# Mutating a nanobody against GrdX

The target was the bacterial protein GrdX, possibly one domain of it.

Target sequence: MKLITNNPRFSNEKVRNIEVEYYDIEYLDVLKKVRDYVHENWEIVTHPLYGSVKPNETIYRSVVIKKNNELDVASINLISEAVGTFEKFRKNKEVPQWTDRVKDDFSVIDYDLLLNAINRIL

The binder was a nanobody of 118 residues, with this starting sequence: QWQLVESGGGLVQAGGSLRLSCTASGFTVSDYPMGWYRQTAGNEREWVAFISREGITNYADSVKGRFTISRDNAKNTVYLQMNSLKPEDTAVYYCAAFDISPDIRRHWGQGTPVTVSS

Predicted starting complex, target first:
């Protein structure tokens, strides 16, 4: 399994037996990387929009994927819906200029939510 | 020594409302990110709501539009206003404080049980 993330709290972290791919990229770019992996026969394990109903207000996203032997149609639909939902929120609202403290707090909750999601799966 | 004490839980009919309180001692609630979690028997604790040090809030999809996290700094207290309650909201609710030094650690209260009857 791989963790695709822009959250710096994972950059030097071992997460069970999951390979961490940290990138200093935007939220939407994390979703697009996951989409590219899904088209290379990876399956989404953790919902790409979990833990937030306002994707344009959080800057961090972390997604666990696993290699599959074939294209996973459910993952295609899930990631397409996630990208569309994010773009819908972006279109309707300006992205706030968050302070460093708010950004750090977002990294804390993203880290916690992902570890809880991994614990439920494993 | 950090302490969190939840209160306000109980039995309520579906469609009803409850307000949970979490009073902190040993630290100031505005200095740390705070959250609410809930747990049903045999399951891990599930995140419900989050409030940043600067007061920015986030919610789990299952409670969006029905629950509101808020903070009263004068009382050193965090609240969870729960409206339009459903039987699926039945759980023990826990307040959490995120101690981010040296590593992220959650400090928990003892929990307050909420039962939503149909």
């Amino acid at each position: 399994m791989k963790l695709i993330t822009n959250n710096p709290r994972f950059s030097n972290e071992k997460v069970r037996n999951i390979e961490v791919e940290y990138y200093d990229i935007e939220y939407l770019d994390v979703l697009k990387k996951v989409r590219d992996y899904v088209h290379e026969n990876w399956e989404i394990v953790t919902h790409p929009l979990y833990g937030s109903v306002k994707p344009n207000e959080t800057i961090y996203r972390s997604v666990v994927i696993k290699k599959n032997n074939e294209l996973d149609v459910a993952s295609i639909n899930l990631i397409s819906e996630a990208v569309g939902t994010f773009e819908k929120f972006r279109k309707n609202k300006e992205v706030p200029q968050w302070t460093d403290r708010v950004k750090d707090d977002f990294s804390v909750i993203d880290y916690d939510l992902l570890l809880n999601a991994i614990n439920r799966i494993l | 020594q950090w302490q969190l004490v939840e209160s306000g839980g109980g039995l309520v009919q579906a469609g009803g409302s409850l307000r949970l309180s979490c009073t902190a001692s040993g630290f100031t609630v505005s200095d740390y990110p705070m959250g609410w979690y809930r747990q049903t028997a045999g399951n891990e604790r599930e995140w419900v709501a989050f409030i940043s040090r600067e007061g920015i809030t986030n919610y789990a999809d299952s409670v969006k539009g029905r629950f509101t996290i808020s903070r009263d700094n004068a009382k050193n207290t965090v609240y969870l206003q729960m409206n339009s309650l459903k039987p699926e909201d039945t759980a023990v609710y826990y307040c959490a404080a995120f101690d981010i030094s040296p590593d992220i650690r959650r400090h928990w209260g003892q929990g307050t049980p909420v039962t939503v009857s149909s």

The site centred on a helical stretch of the target, where acidic Asp104, Asp105 and Asp112 lay among hydrophobic Val102, Phe106, Val108 and Ile109, with Arg101 near one end. Numbering is sequential along each chain and follows no antibody scheme.

All structures and outcomes here are computed predictions that were not verified by measurement. Each round mutated the parent, meaning the best binder design up to that point.

## Round 1: R53L

Binder Arg53, in CDR2, formed salt bridges with target Asp104 and Asp105, made a backbone hydrogen bond to the latter, and lay against target Arg101. Think of R53L as a large downgrade to predicted binding. The variant had no reliable placement on the target, probably because leucine could not pair with the two carboxylates.

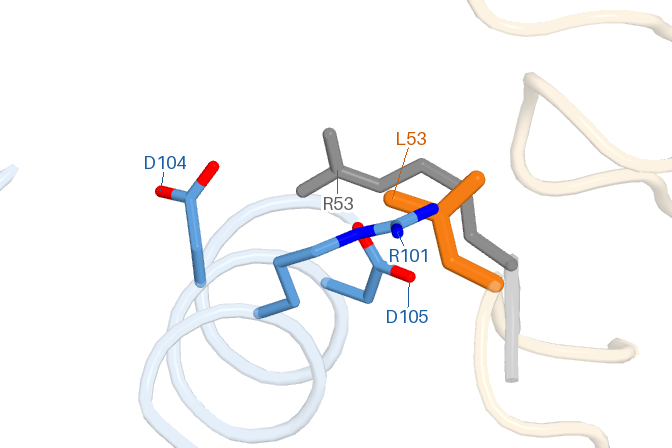
R53L overlaid on the parent's pose, with the old side chain gray, the new one orange, and target Arg101, Asp104 and Asp105 blue. The close-ups each come from a single predicted structure, whose polar contacts are dashed; only those that persist from model to model count as bonds in the text.

## Round 2: Y59F

Binder Tyr59, in CDR2, only grazed target Gly51, Ser52 and Val53. With Y59F, predicted binding weakened. Removing the hydroxyl left the binder's placement uncertain, which such faint contacts did not explain.

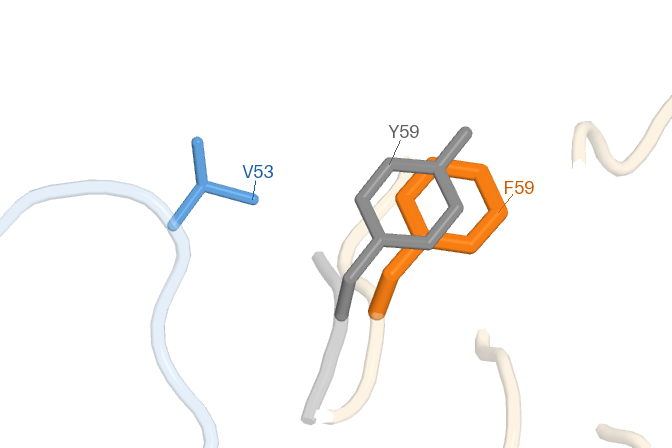
Y59F beside target Val53.

## Round 3: E54D

Binder Glu54, in CDR2, hydrogen-bonded to target Thr99 and rested against it and Val102. Swapped into the parent, E54D boosted modelled binding and was carried forward.

Aspartate kept the contact with target Val102 and traded Thr99 for a salt bridge with Arg101. The shorter side chain probably placed the same charge better. Elsewhere, binder Lys64 gained a salt bridge with target Glu57.

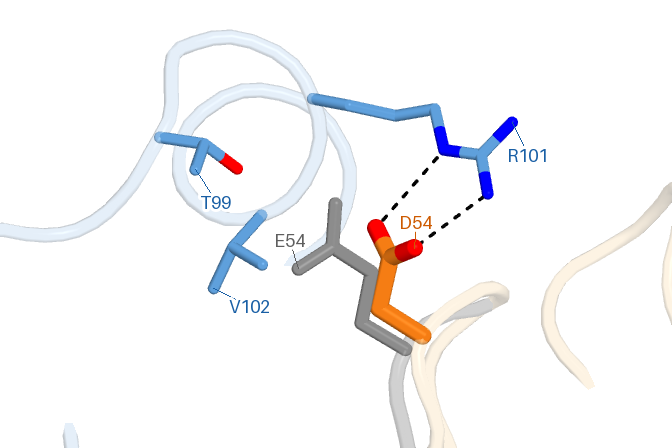
E54D among target Thr99, Arg101 and Val102.

## Round 4: R106K

Binder Arg106, in CDR3, formed a salt bridge with target Asp112 and a hydrogen bond with Asn116. The predicted effect of R106K on affinity was beneficial, and the variant became the parent.

Lysine kept the salt bridge but lost the hydrogen bond, and binder Arg45 lost its backbone hydrogen bond to target Arg120. The contacts therefore offered no clear reason for the gain.

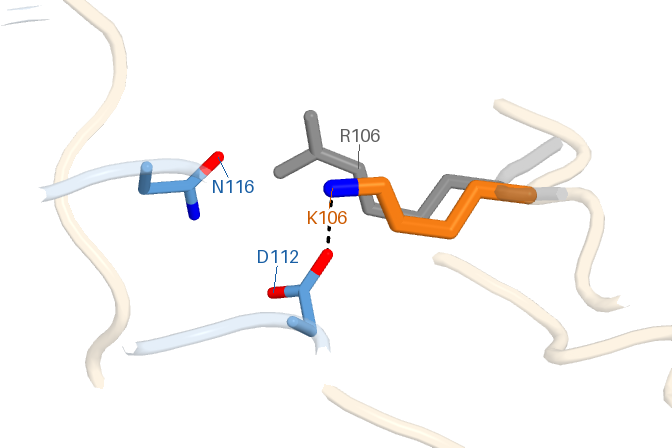
R106K near target Asp112 and Asn116.

## Round 5: R53T+I100L+K106L

Binder Arg53 paired with target Asp104 and Asp105, while in CDR3, Ile100 touched target Val108 and binder Lys106 paired with target Asp112. Judged against the parent, R53T+I100L+K106L conferred greatly diminished predicted binding. No dependable pose emerged. Removing positive charge opposite both acidic patches was a plausible cause, though the mutations were not separated.

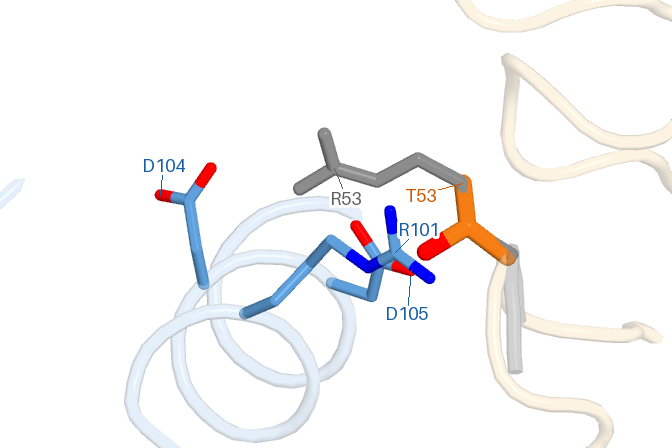
R53T overlaid on the parent's pose, with target Arg101, Asp104 and Asp105.

## Round 6: P33N+N58Y+F98Y

Binder Pro33 (CDR1) rested on target Asp105, binder Asn58 (CDR2) hydrogen-bonded to the backbone of target Glu57, and binder Phe98 (CDR3) lay against target Val108 and Asp112. Following P33N+N58Y+F98Y, the nanobody was expected to bind far less tightly. It could not be placed with confidence. Changing all three loops may have spoiled the fit, but no single mutation could be blamed.

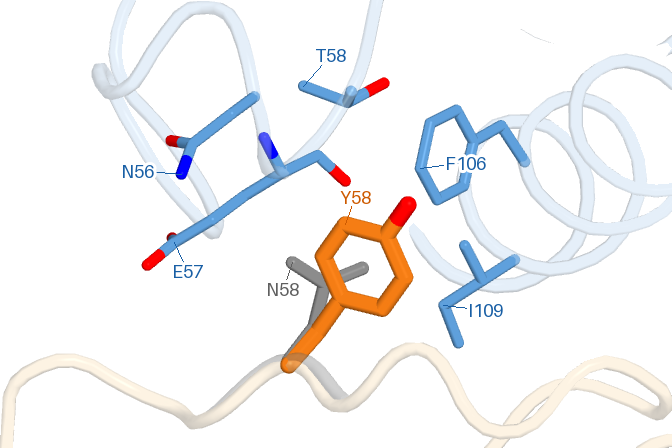
N58Y overlaid on the parent's pose, near target Glu57, Phe106 and Ile109.

## Round 7: I56S

Binder Ile56, in CDR2, sat against target Trp98, Val102 and Phe106. Think of I56S as a downgrade to predicted binding. Serine retained the last two contacts but lost target Trp98, while binder Phe50 picked up target Phe106. A small polar side chain probably covered this hydrophobic patch poorly.

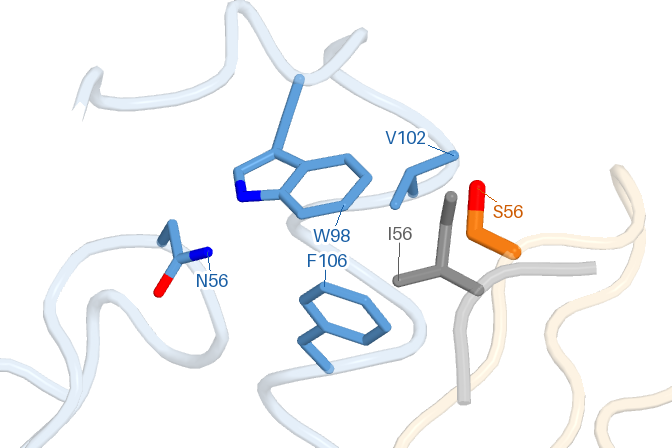
I56S beside target Trp98, Val102 and Phe106.

## Round 8: I56K+N58I+P102G

Binder Ile56 covered that same patch, binder Asn58 bonded to the backbone of target Glu57, and Pro102 in CDR3 had no lasting target contact. With I56K+N58I+P102G, predicted binding improved, and all three mutations passed into the parent.

Lys56 touched target Val102 and Phe106, plausibly through its long hydrocarbon stem. Binder Ile58 only brushed target Glu57, and binder Gly102 found no steady partner. Elsewhere, binder Trp47, Phe50 and Asp61 gained contacts with target Val53, Phe106 and Ser52, respectively. The interface may have settled more snugly, but no one mutation could take the credit.

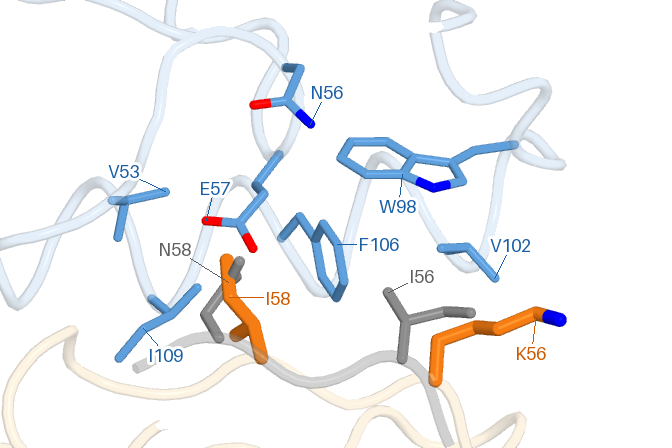
I56K and N58I with target Glu57, Trp98, Val102 and Phe106.

## Round 9: K106R

Binder Lys106 held a salt bridge with target Asp112. Swapped into the parent, K106R impaired modelled binding. Arginine kept the bridge and regained the hydrogen bond to target Asn116, while binder Lys56 reached target Trp98. As in round 4, lysine was favored despite making fewer contacts, perhaps because its smaller charged head fitted more easily.

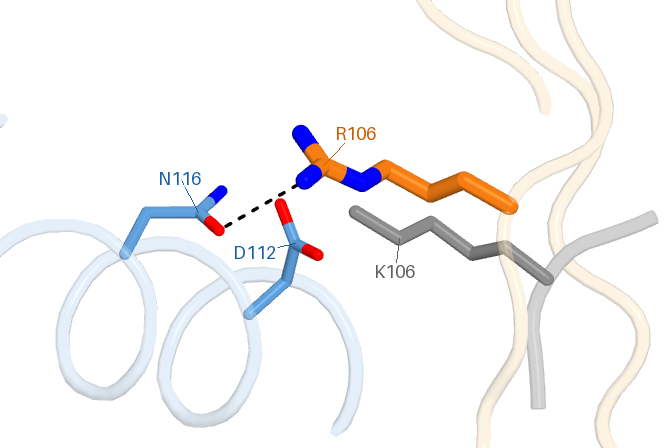
K106R near target Asp112 and Asn116.

## Round 10: Y59T+I100Y+I104M

Binder Tyr59 skimmed target Ser52. In CDR3, Ile100 and Ile104 both touched target Val108, and Ile104 also met target Arg9 and Tyr111. The predicted effect of Y59T+I100Y+I104M on affinity was detrimental. Those contacts all persisted, and the new Tyr100 added a hydrogen bond to target Asp105, so the contacts left the decline unexplained.

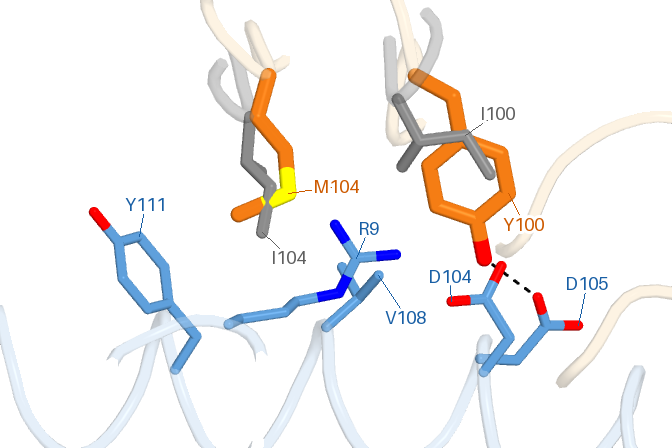
I100Y and I104M with target Arg9, Asp105, Val108 and Tyr111.

## Round 11: D54Y

Binder Asp54 paired with target Arg101 and touched Val102. Judged against the parent, D54Y conferred much weaker predicted binding. Tyrosine leaned on both residues but could not form the salt bridge, and binder Arg53 lost contact with target Arg101. Bulk apparently could not substitute for a complementary charge.

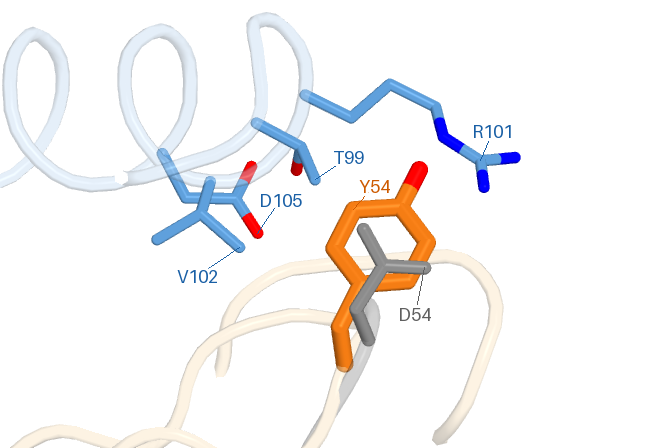
D54Y among target Thr99, Arg101, Val102 and Asp105.

## Round 12: F50R+R53D+I104L

Binder Phe50, in CDR2, lay across target Asp105, Phe106 and Ile109. Binder Arg53 bridged target Asp104 and Asp105, and binder Ile104 touched target Arg9, Val108 and Tyr111. Following F50R+R53D+I104L, the nanobody was expected to bind much less tightly. Its position became uncertain. Burying a charge and setting an acid against acids could both have contributed.

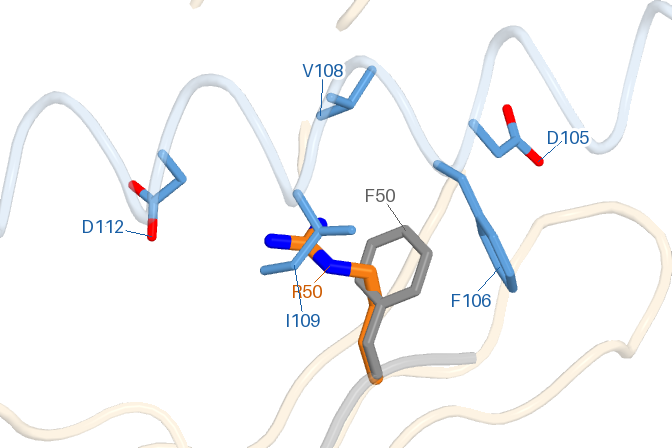
F50R overlaid on the parent's pose, near target Asp105, Phe106 and Ile109.

## Round 13: R53N

Binder Arg53 still engaged target Asp104 and Asp105, close to the like charge of target Arg101. Think of R53N as a large downgrade to predicted binding. No trustworthy pose was found. Asparagine can donate hydrogen bonds, but probably lacked the necessary reach and charge.

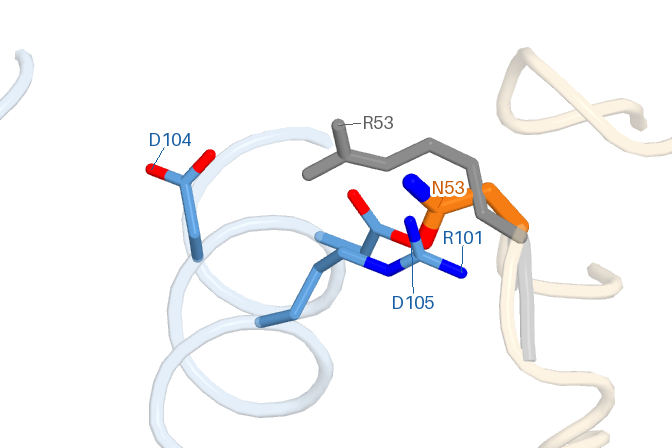
R53N overlaid on the parent's pose, with target Arg101, Asp104 and Asp105.

## Round 14: K56I

Binder Lys56 rested on target Val102 and Phe106. With K56I, predicted binding held roughly steady, and the parent kept its lysine.

Isoleucine regained target Trp98, but binder Phe50 lost target Phe106, and binder Asp54 came near the like charge of target Asp105. Such changes may have cancelled out. The result suggested that the gain in round 8 owed more to N58I, P102G or both.

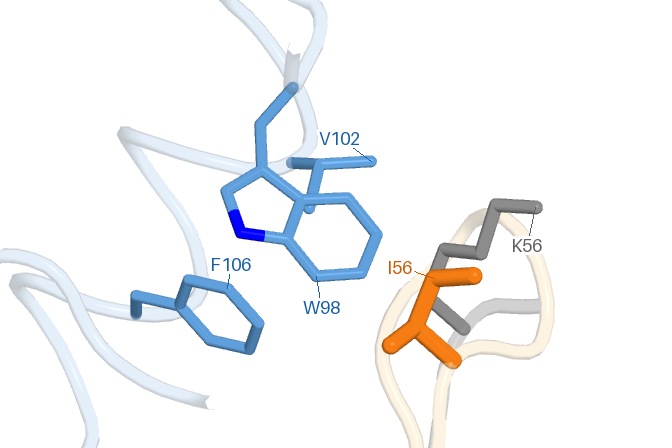
K56I beside target Trp98, Val102 and Phe106.

## Round 15: R53D

Binder Arg53, the partner of target Asp104 and Asp105, became aspartate, this time with no accompanying mutations. Swapped into the parent, R53D severely impaired modelled binding. The variant had no convincing placement, probably because repulsion replaced the salt bridges. This mutation alone could thus produce a decline like that of round 12.

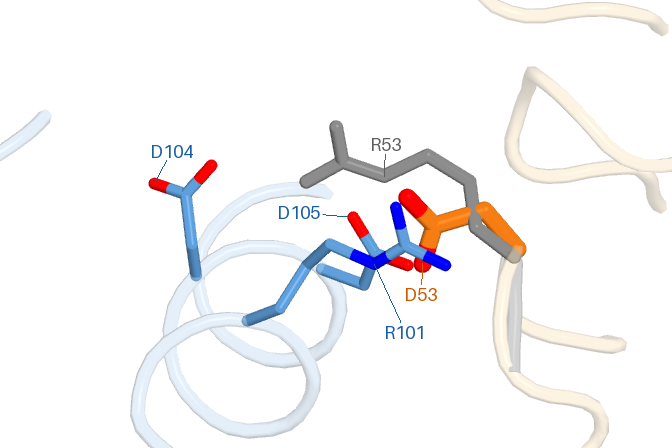
R53D overlaid on the parent's pose, with target Arg101, Asp104 and Asp105.

## Round 16: R53K

Binder Arg53, facing the same target aspartates, was exchanged for another positive residue. The predicted effect of R53K on affinity was strongly detrimental.

The pose shifted, and Lys53 made no lasting contact. Binder Asp54 lost target Val102, and binder Lys56 lost target Phe106. Charge alone seemed insufficient: arginine's broad, flat guanidinium group probably engaged both carboxylates in a way lysine could not.

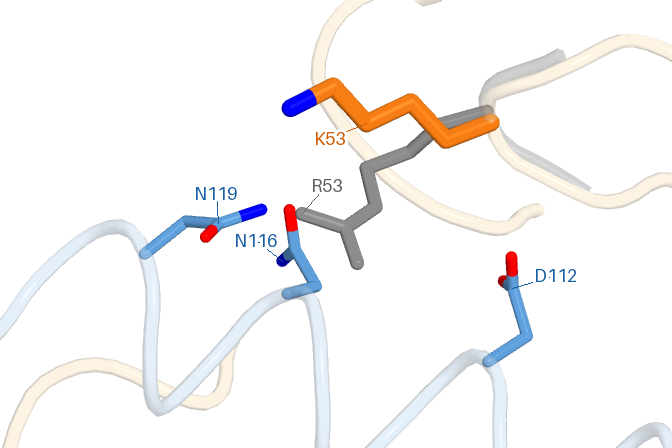
R53K with the parent overlaid on the variant's pose, showing target Asp112, Asn116 and Asn119.

## The final design

The best design was the parent established in round 8. It carried E54D+I56K+N58I+P102G+R106K and was predicted to bind far better than the starting nanobody.

Final sequence: QWQLVESGGGLVQAGGSLRLSCTASGFTVSDYPMGWYRQTAGNEREWVAFISRDGKTIYADSVKGRFTISRDNAKNTVYLQMNSLKPEDTAVYYCAAFDISGDIRKHWGQGTPVTVSS

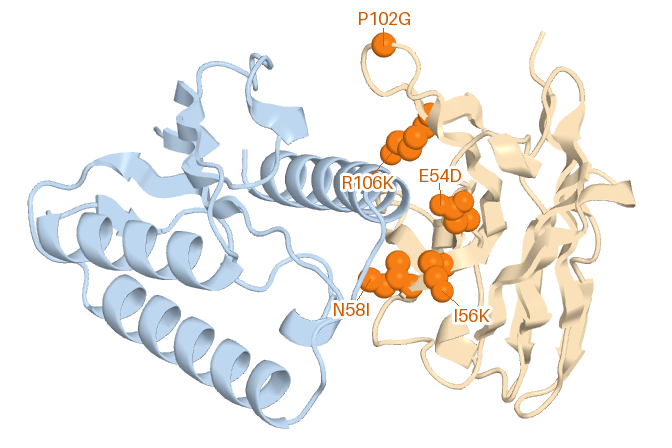
The final complex, with the target pale blue, the binder pale orange, and side chains that differ from the start as orange spheres.

## What GrdX wants from a binder

The predictions favored precisely placed charges: arginine at binder position 53 against target Asp104 and Asp105, aspartate at binder position 54 against target Arg101, and lysine at binder position 106 against target Asp112. At each, the alternative with the same charge fared worse.

Hydrophobic packing surrounded these pairs. Binder position 56 accepted isoleucine or lysine, both of which offer hydrocarbon surface to target Val102 and Phe106. Binder Trp47, Phe50, Phe98, Ile100 and Ile104 covered more of the helix, though none was mutated alone. Binder Ile58 and Gly102 were favored only as part of a combination.

The predictions argued against replacing binder Arg53, putting tyrosine at position 54 or serine at 56, and removing the hydroxyl of binder Tyr59. They also warned against choosing a side chain merely because it adds a hydrogen bond.